User: The target is methylated-DNA--protein-cysteine methyltransferase, a bacterial DNA repair protein, and the binder is an 86-residue minibinder.

Target sequence: MKTKLHQWKFHSVVGPIYLVVSEKGLRGAFWKKQDIPYANDLSEHPLLKKTIEELSEYLEGKRKTFSIELDLQGSAFQKSVWSALLKIPYGETCTYSDIARKIKNVKAVRAVGAANGKNPISIIIPCHRVIGSNGKLTGYAGGLKVKEKLLTLEKELL

Starting design: MALSAEERRREAREVARIYREVEREARRQVGDEPLVRDDLEFARSEAFAVLEEGDADRSQAEMVKADARRGLAEILEFYNTVVKKQ

In silico complex, binder last:
Amino acid sequence: MKTKLHQWKFHSVVGPIYLVVSEKGLRGAFWKKQDIPYANDLSEHPLLKKTIEELSEYLEGKRKTFSIELDLQGSAFQKSVWSALLKIPYGETCTYSDIARKIKNVKAVRAVGAANGKNPISIIIPCHRVIGSNGKLTGYAGGLKVKEKLLTLEKELL
Amino acid sequence: MALSAEERRREAREVARIYREVEREARRQVGDEPLVRDDLEFARSEAFAVLEEGDADRSQAEMVKADARRGLAEILEFYNTVVKKQ
Repeated sequence: MKTKLHQWKFHSVVGPIYLVVSEKGLRGAFWKKQDIPYANDLSEHPLLKKTIEELSEYLEGKRKTFSIELDLQGSAFQKSVWSALLKIPYGETCTYSDIARKIKNVKAVRAVGAANGKNPISIIIPCHRVIGSNGKLTGYAGGLKVKEKLLTLEKELL
Repeated sequence: MALSAEERRREAREVARIYREVEREARRQVGDEPLVRDDLEFARSEAFAVLEEGDADRSQAEMVKADARRGLAEILEFYNTVVKKQ
């Protein structure tokens, strides 16, 4: 009953992105290699091909939304945070407090920040769109330079 | 009132000590719970980010330490109201 996972290294303008797929959908987009076997041939993984295409279009400024089926793994709390992140429109930002209000748990601002940092599917779940209440960029799994590039890309195409 | 680099390093060491104690006690009380661990890791990281700013002052350092000292009570409330319900 093991879920079979495969990864693929996608070379992008913001650095390598390690895509992880299951039979159910896209399980991850990480900034570091995972301990998961590589897919042997991209042609055997239509989801990987679609994901690479949509990420390339996004990074080129030609796509604002994604149509990739996700296979999210996490606690109910984490999934509620990530679902709220998915609702942040392209080119907009929120604070951790905004997200805590959206999930109706105003006391959980710190835990929201932790869940935001544990986002398993970078870019597609737009954790880069969450900033500090003072407008400063806070931590990002791909580094603050990557976060800044993504936010700048989205601003320039509005 | 900005702290010197040496003062910032001293405050960072004290914050680290506080979080080690909070993390140890949280593990004793609720076990190796990933959401609790993630929360505390995030809190520690944010505290260090404040102290690494070149214009960090004494008021901010005391606030960071006070937040760290409240950390155990806050994480146990999170566990009981959010994590345990899952």

How does this design sit on the target?

Reply: The model cannot place it with confidence, so there are no reliable contacts to describe. All structures and effects on binding here are computed judgements of a predicted interface, not measurements. Each step is compared with the reference, the best design so far, which begins as the starting design.

User: What does p.Ala43Leu do, in the binder's second helix?

Reply: Predicted affinity decreases. Leucine adds a branched hydrophobic group in place of a methyl, but neither version settles on the target, so contacts cannot explain the drop. Ala43 stays.

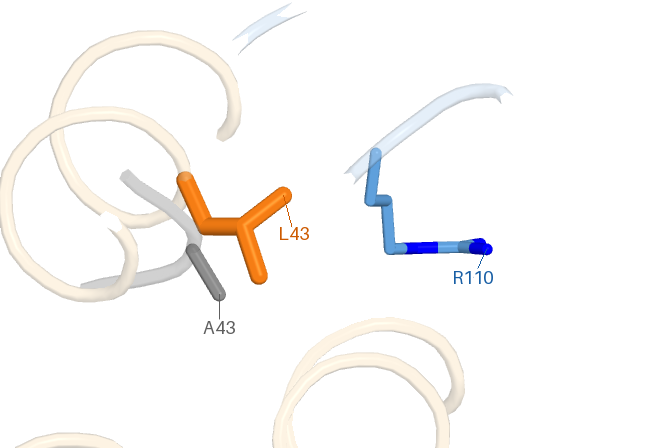
Binder mutation p.Ala43Leu with target Arg110, showing the old side chain in gray, the new one in orange and target residues in blue. These views use one predicted model apiece and draw its polar contacts as dashes; a bond that most other predictions lack is treated as absent in the text.

User: What about p.Asp38Met, in the same helix?

Reply: It is predicted to weaken binding. A negative charge gives way to a flexible hydrophobic chain, and the binder's position remains uncertain. The reference keeps Asp38.

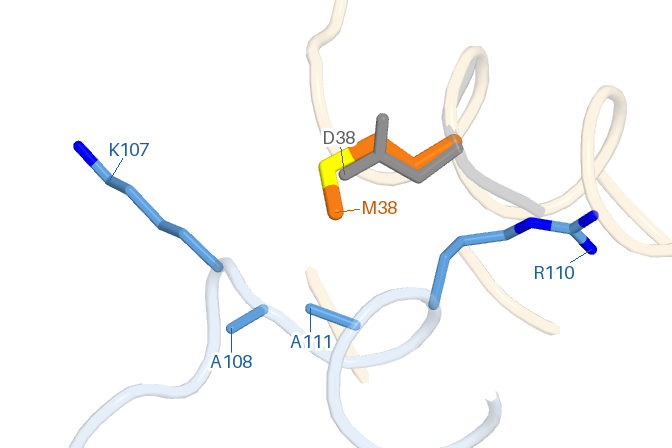
Binder mutation p.Asp38Met with target Lys107, Ala108, Arg110 and Ala111, the old binder laid onto the new pose.

User: And p.Leu35Tyr, a turn earlier?

Reply: The design is less likely to bind, by the model. Tyrosine brings an aromatic ring and a hydroxyl, but with no dependable placement before or after, the cause is unclear. Leu35 is retained.

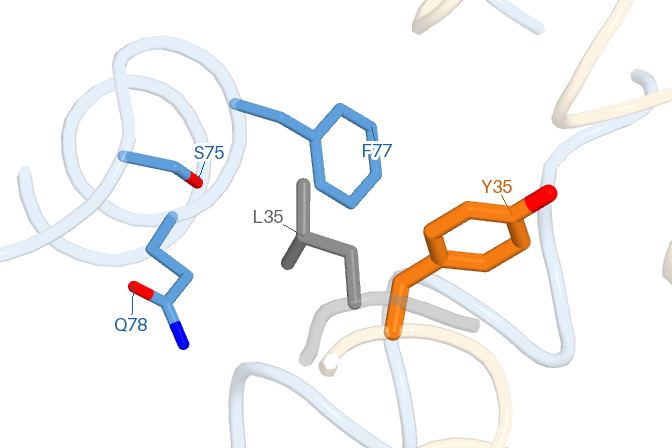
Binder mutation p.Leu35Tyr with target Ser75, Phe77 and Gln78.

User: How does p.Phe78Arg fare, in the binder's third helix?

Reply: It is computed to be unfavorable. A hydrophobic ring becomes a long, positively charged chain, and again there are no trustworthy contacts to compare. The binder keeps Phe78.

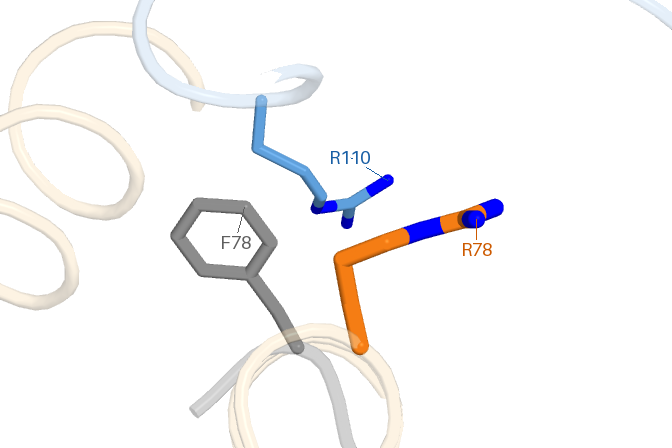
Binder mutation p.Phe78Arg with target Arg110, the old binder laid onto the new pose.

User: What happens with p.Ile75Val, also in the third helix?

Reply: Predicted affinity increases, and this design becomes the reference. The binder now has a defined position, in which Val75 only grazes target Arg110. So light a touch hardly explains the gain. Valine is one carbon smaller than isoleucine, and it may let the binder's helices settle into a shape that fits the target.

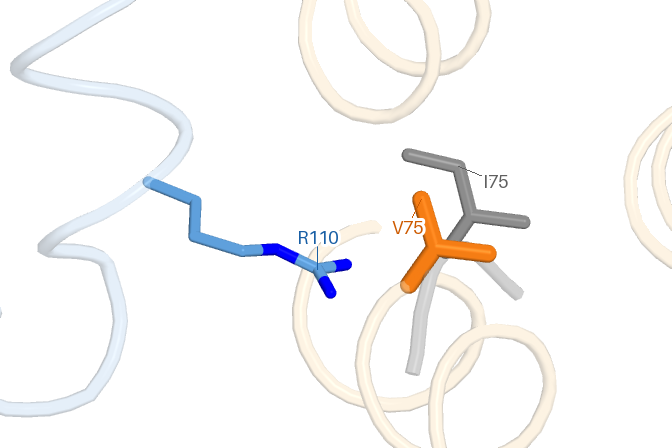
Binder mutation p.Ile75Val with target Arg110.

User: With Val75 in place, what does p.Ala43Met do?

Reply: It is predicted to weaken binding greatly. Binder Ala43 rests against target Arg110, and with methionine the model no longer finds a reliable arrangement. The longer chain may be hard to accommodate among this reference's side chains around the arginine. Ala43 remains.

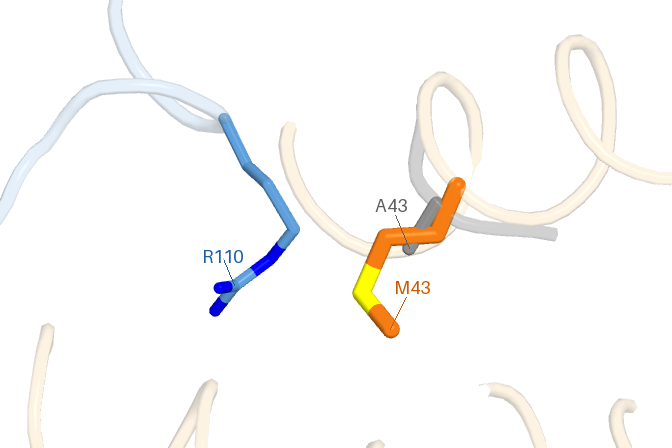
Binder mutation p.Ala43Met with target Arg110.

User: And p.Val82Phe, further along the third helix?

Reply: Predicted affinity decreases sharply. Binder Val82 lies against the ring of target Phe77, whereas the variant cannot be placed confidently. Aromatic rings can pair well, but this spot probably has room only for something compact. Valine stays.

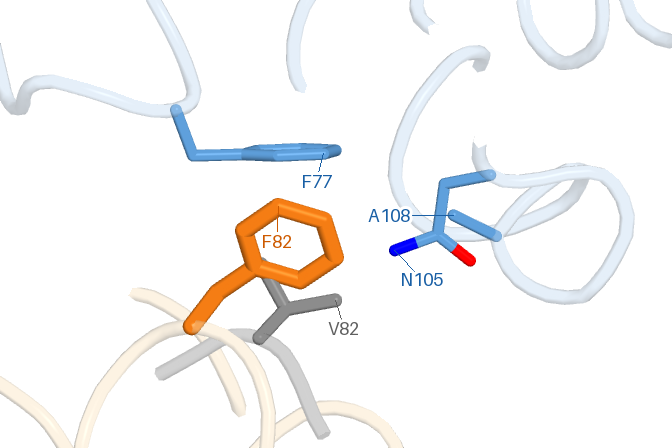
Binder mutation p.Val82Phe with target Phe77, Asn105 and Ala108.

User: What is the effect of p.Asp39Arg, in the second helix?

Reply: By the model, the design is far less likely to bind. Binder Asp39 leans on target Arg110 and forms a salt bridge with it, a pairing of opposite charges. With arginine, the docking becomes uncertain, plausibly because one positive charge now faces another. The mutation is dropped.

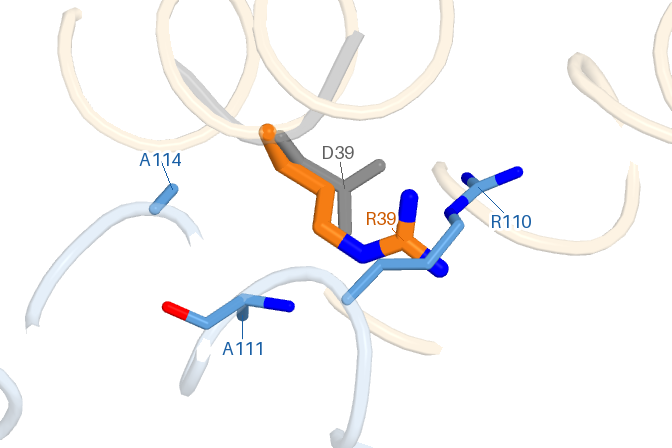
Binder mutation p.Asp39Arg with target Arg110, Ala111 and Ala114, the variant laid onto the earlier design's pose.

User: How about p.Asp38Asn?

Reply: It is computed to be strongly unfavorable. Binder Asp38 makes a salt bridge with target Lys118, and the variant has no settled position. Asparagine is nearly the same size and shape but neutral, which suggests that the charge is what matters. Asp38 is kept.

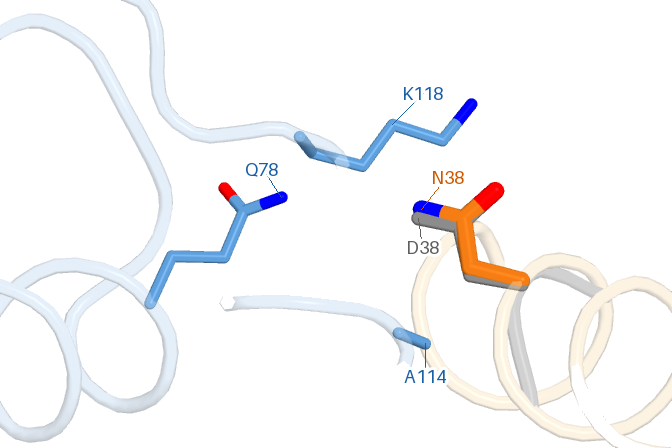
Binder mutation p.Asp38Asn with target Gln78, Ala114 and Lys118, the variant laid onto the earlier design's pose.

User: And p.Asp38Gln?

Reply: Predicted affinity again decreases steeply, so the reference stands. Glutamine reaches further but cannot form the salt bridge to target Lys118, and the placement becomes unreliable. Methionine, asparagine and glutamine all remove the negative charge here, which is the likeliest common cause.

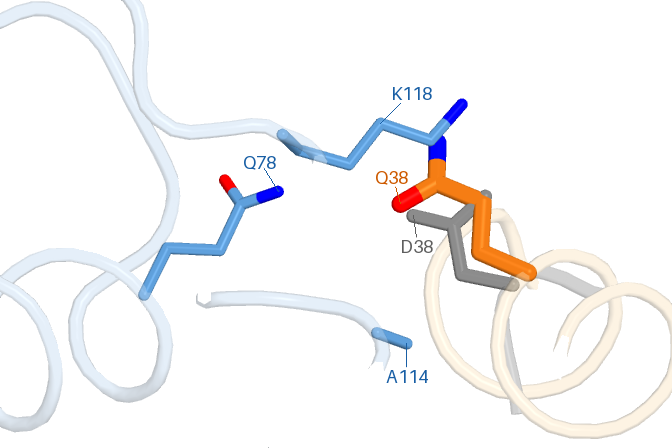
Binder mutation p.Asp38Gln with target Gln78, Ala114 and Lys118, the variant laid onto the earlier design's pose.

User: What does p.Leu35Tyr do on the Val75 reference?

Reply: It is predicted to weaken binding by a wide margin. Binder Leu35 nestles against target Phe77 and Gln78, while the tyrosine version finds no convincing fit. Tyrosine fares worse on both backgrounds, perhaps because its rigid, polar-tipped ring suits this patch less than leucine does. Leu35 stays.

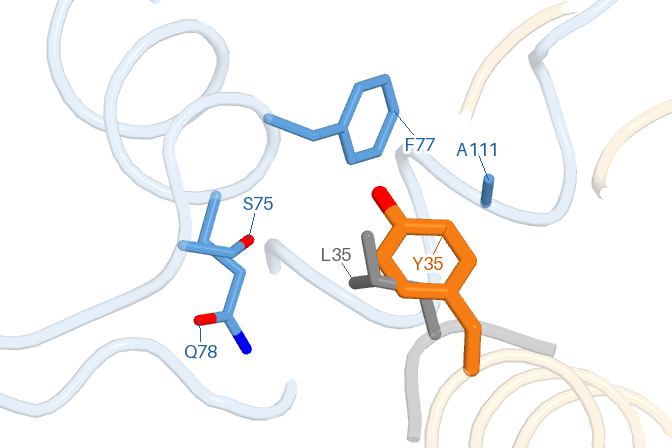
Binder mutation p.Leu35Tyr with target Ser75, Phe77, Gln78 and Ala111.

User: And p.Ala43Leu on this reference?

Reply: The design is much less likely to bind, by the model. Binder Ala43 touches target Arg110, and leucine leaves the whole arrangement in doubt. As with methionine, the present surroundings seem to tolerate extra bulk poorly. Alanine is retained.

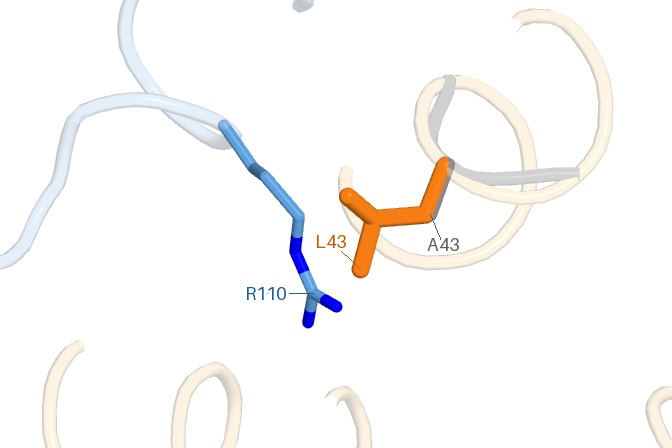
Binder mutation p.Ala43Leu with target Arg110, the variant laid onto the earlier design's pose.

User: What comes of p.Asp39Leu?

Reply: Predicted affinity increases greatly, and this design is the new reference. Binder position 39 gives up its packing and salt bridge with target Arg110, and the leucine sits against target Ala111 instead. Elsewhere, binder Glu46 gains a salt bridge to target Arg110, while target Lys118 gains a salt bridge from binder Glu41 and packing from binder Asp38.

The likely lesson is that position 39 faces a small nonpolar surface, better suited to leucine than to charged aspartate or arginine. A salt bridge can be worth giving up when another acid can take over.

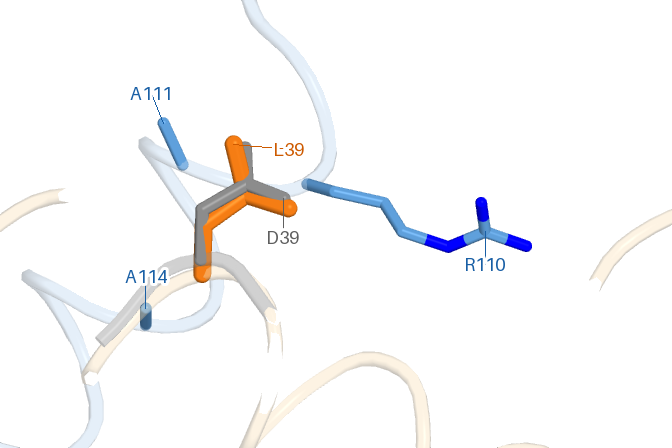
Binder mutation p.Asp39Leu with target Arg110, Ala111 and Ala114.

User: How does p.Phe42Leu fare, in the second helix?

Reply: It is computed to be highly unfavorable. Binder Phe42 spreads over target Tyr96, Arg110, Gly113 and Ala114, and with leucine the binder has no assured position. The tiny glycine and alanine probably leave a shallow hollow that a flat ring fills better. Phe42 stays.

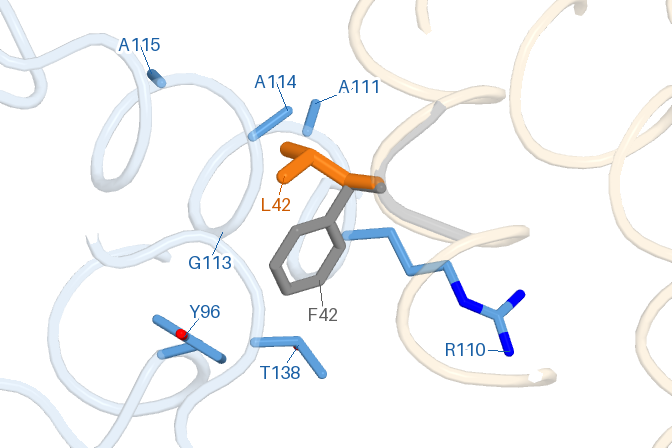
Binder mutation p.Phe42Leu with target residues including Tyr96, Arg110, Gly113 and Ala114, the variant laid onto the earlier design's pose.

User: What about p.Glu41Trp, next door?

Reply: A large decrease in affinity is predicted. Binder Glu41 pairs with the charge of target Lys118, whereas the tryptophan variant cannot be docked reliably. The lost charge, the added bulk or both could be responsible. Glu41 is kept.

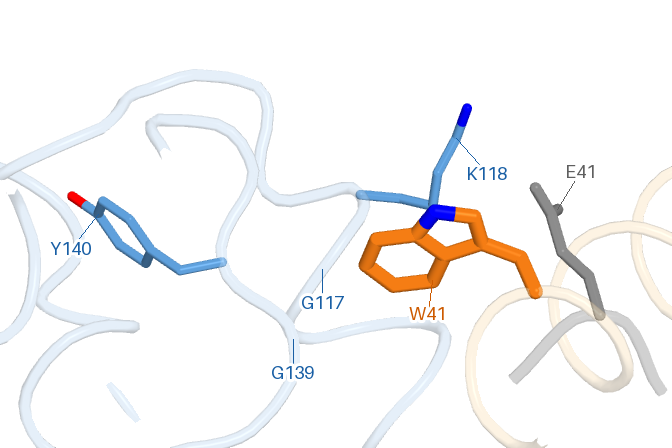
Binder mutation p.Glu41Trp with target Gly117, Lys118, Gly139 and Tyr140.

User: What does p.Ala43Met do with Leu39 present?

Reply: It is predicted to strengthen binding and is carried forward. Binder Met43 lies against target Arg110, as alanine does, while binder Glu74 stops packing on that arginine. The contacts alone do not explain the gain, though flexible methionine may cover more of the arginine's hydrocarbon stem.

The same mutation is computed to be very unfavorable alongside Asp39, and the two backgrounds differ only at that position, one helical turn away. Leu39 may rearrange the neighborhood enough to admit methionine.

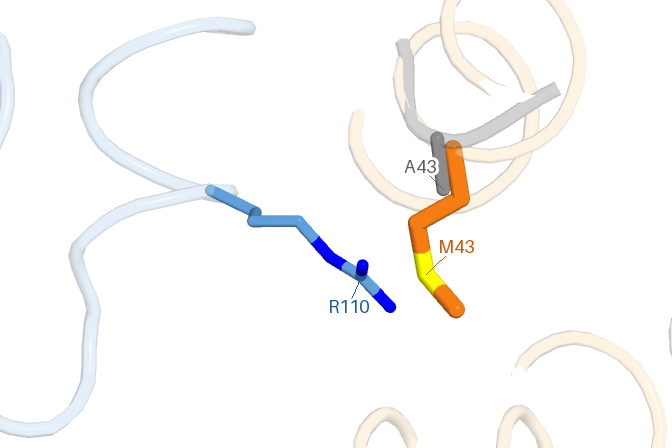
Binder mutation p.Ala43Met with target Arg110.

User: Which design comes out best overall?

Reply: The one combining p.Ile75Val, p.Asp39Leu and p.Ala43Met. By the model, it is far more likely to bind than the starting design, and its interface is predicted with confidence.

Final design: MALSAEERRREAREVARIYREVEREARRQVGDEPLVRDLLEFMRSEAFAVLEEGDADRSQAEMVKADARRGLAEVLEFYNTVVKKQ

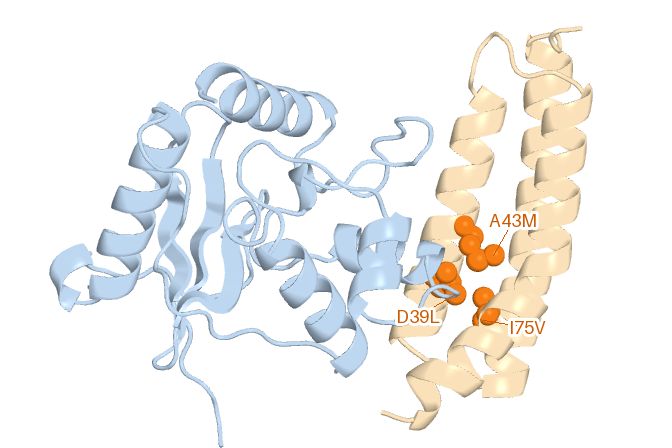
The whole final complex, with the target in pale blue, the binder in pale orange and the side chains that differ from the start as orange spheres.

User: So what does this target want from a binder?

Reply: The predictions favor hydrophobic packing flanked by acids, presented by the binder's second and third helices to a mostly helical site. At the center, binder Phe42 supplies a ring over target Tyr96, Arg110, Gly113 and Ala114. Nonpolar binder Leu39 meets target Arg110 and Ala111 in the final design, and flexible Met43 covers that arginine too. Binder Leu35, Phe78 and Val82 gather around target Phe77, with Phe78 also reaching target Ala111. Binder position 75 favors valine over isoleucine, despite little direct contact.

The target's positive charges call for negative partners. Binder Asp38 and Glu41 pair with target Lys118, binder Glu46, Asp67 and Glu74 with target Arg110, and binder Glu77 with Lys107 in a target loop. The acids at 38 and 41 are the ones tested by mutation, so the others are supported only by the modelled structure, as is the packing of binder Gln86 on target Ala76 and Phe77.

In the binder, the predictions argue against removing the charge at 38, tryptophan at 41, a charged residue at 39, arginine at 78, aromatic bulk at 35 or 82, and shrinking the ring at 42 to leucine. They also disfavor enlarging position 43 while 39 is aspartate, and favor methionine there once 39 is leucine.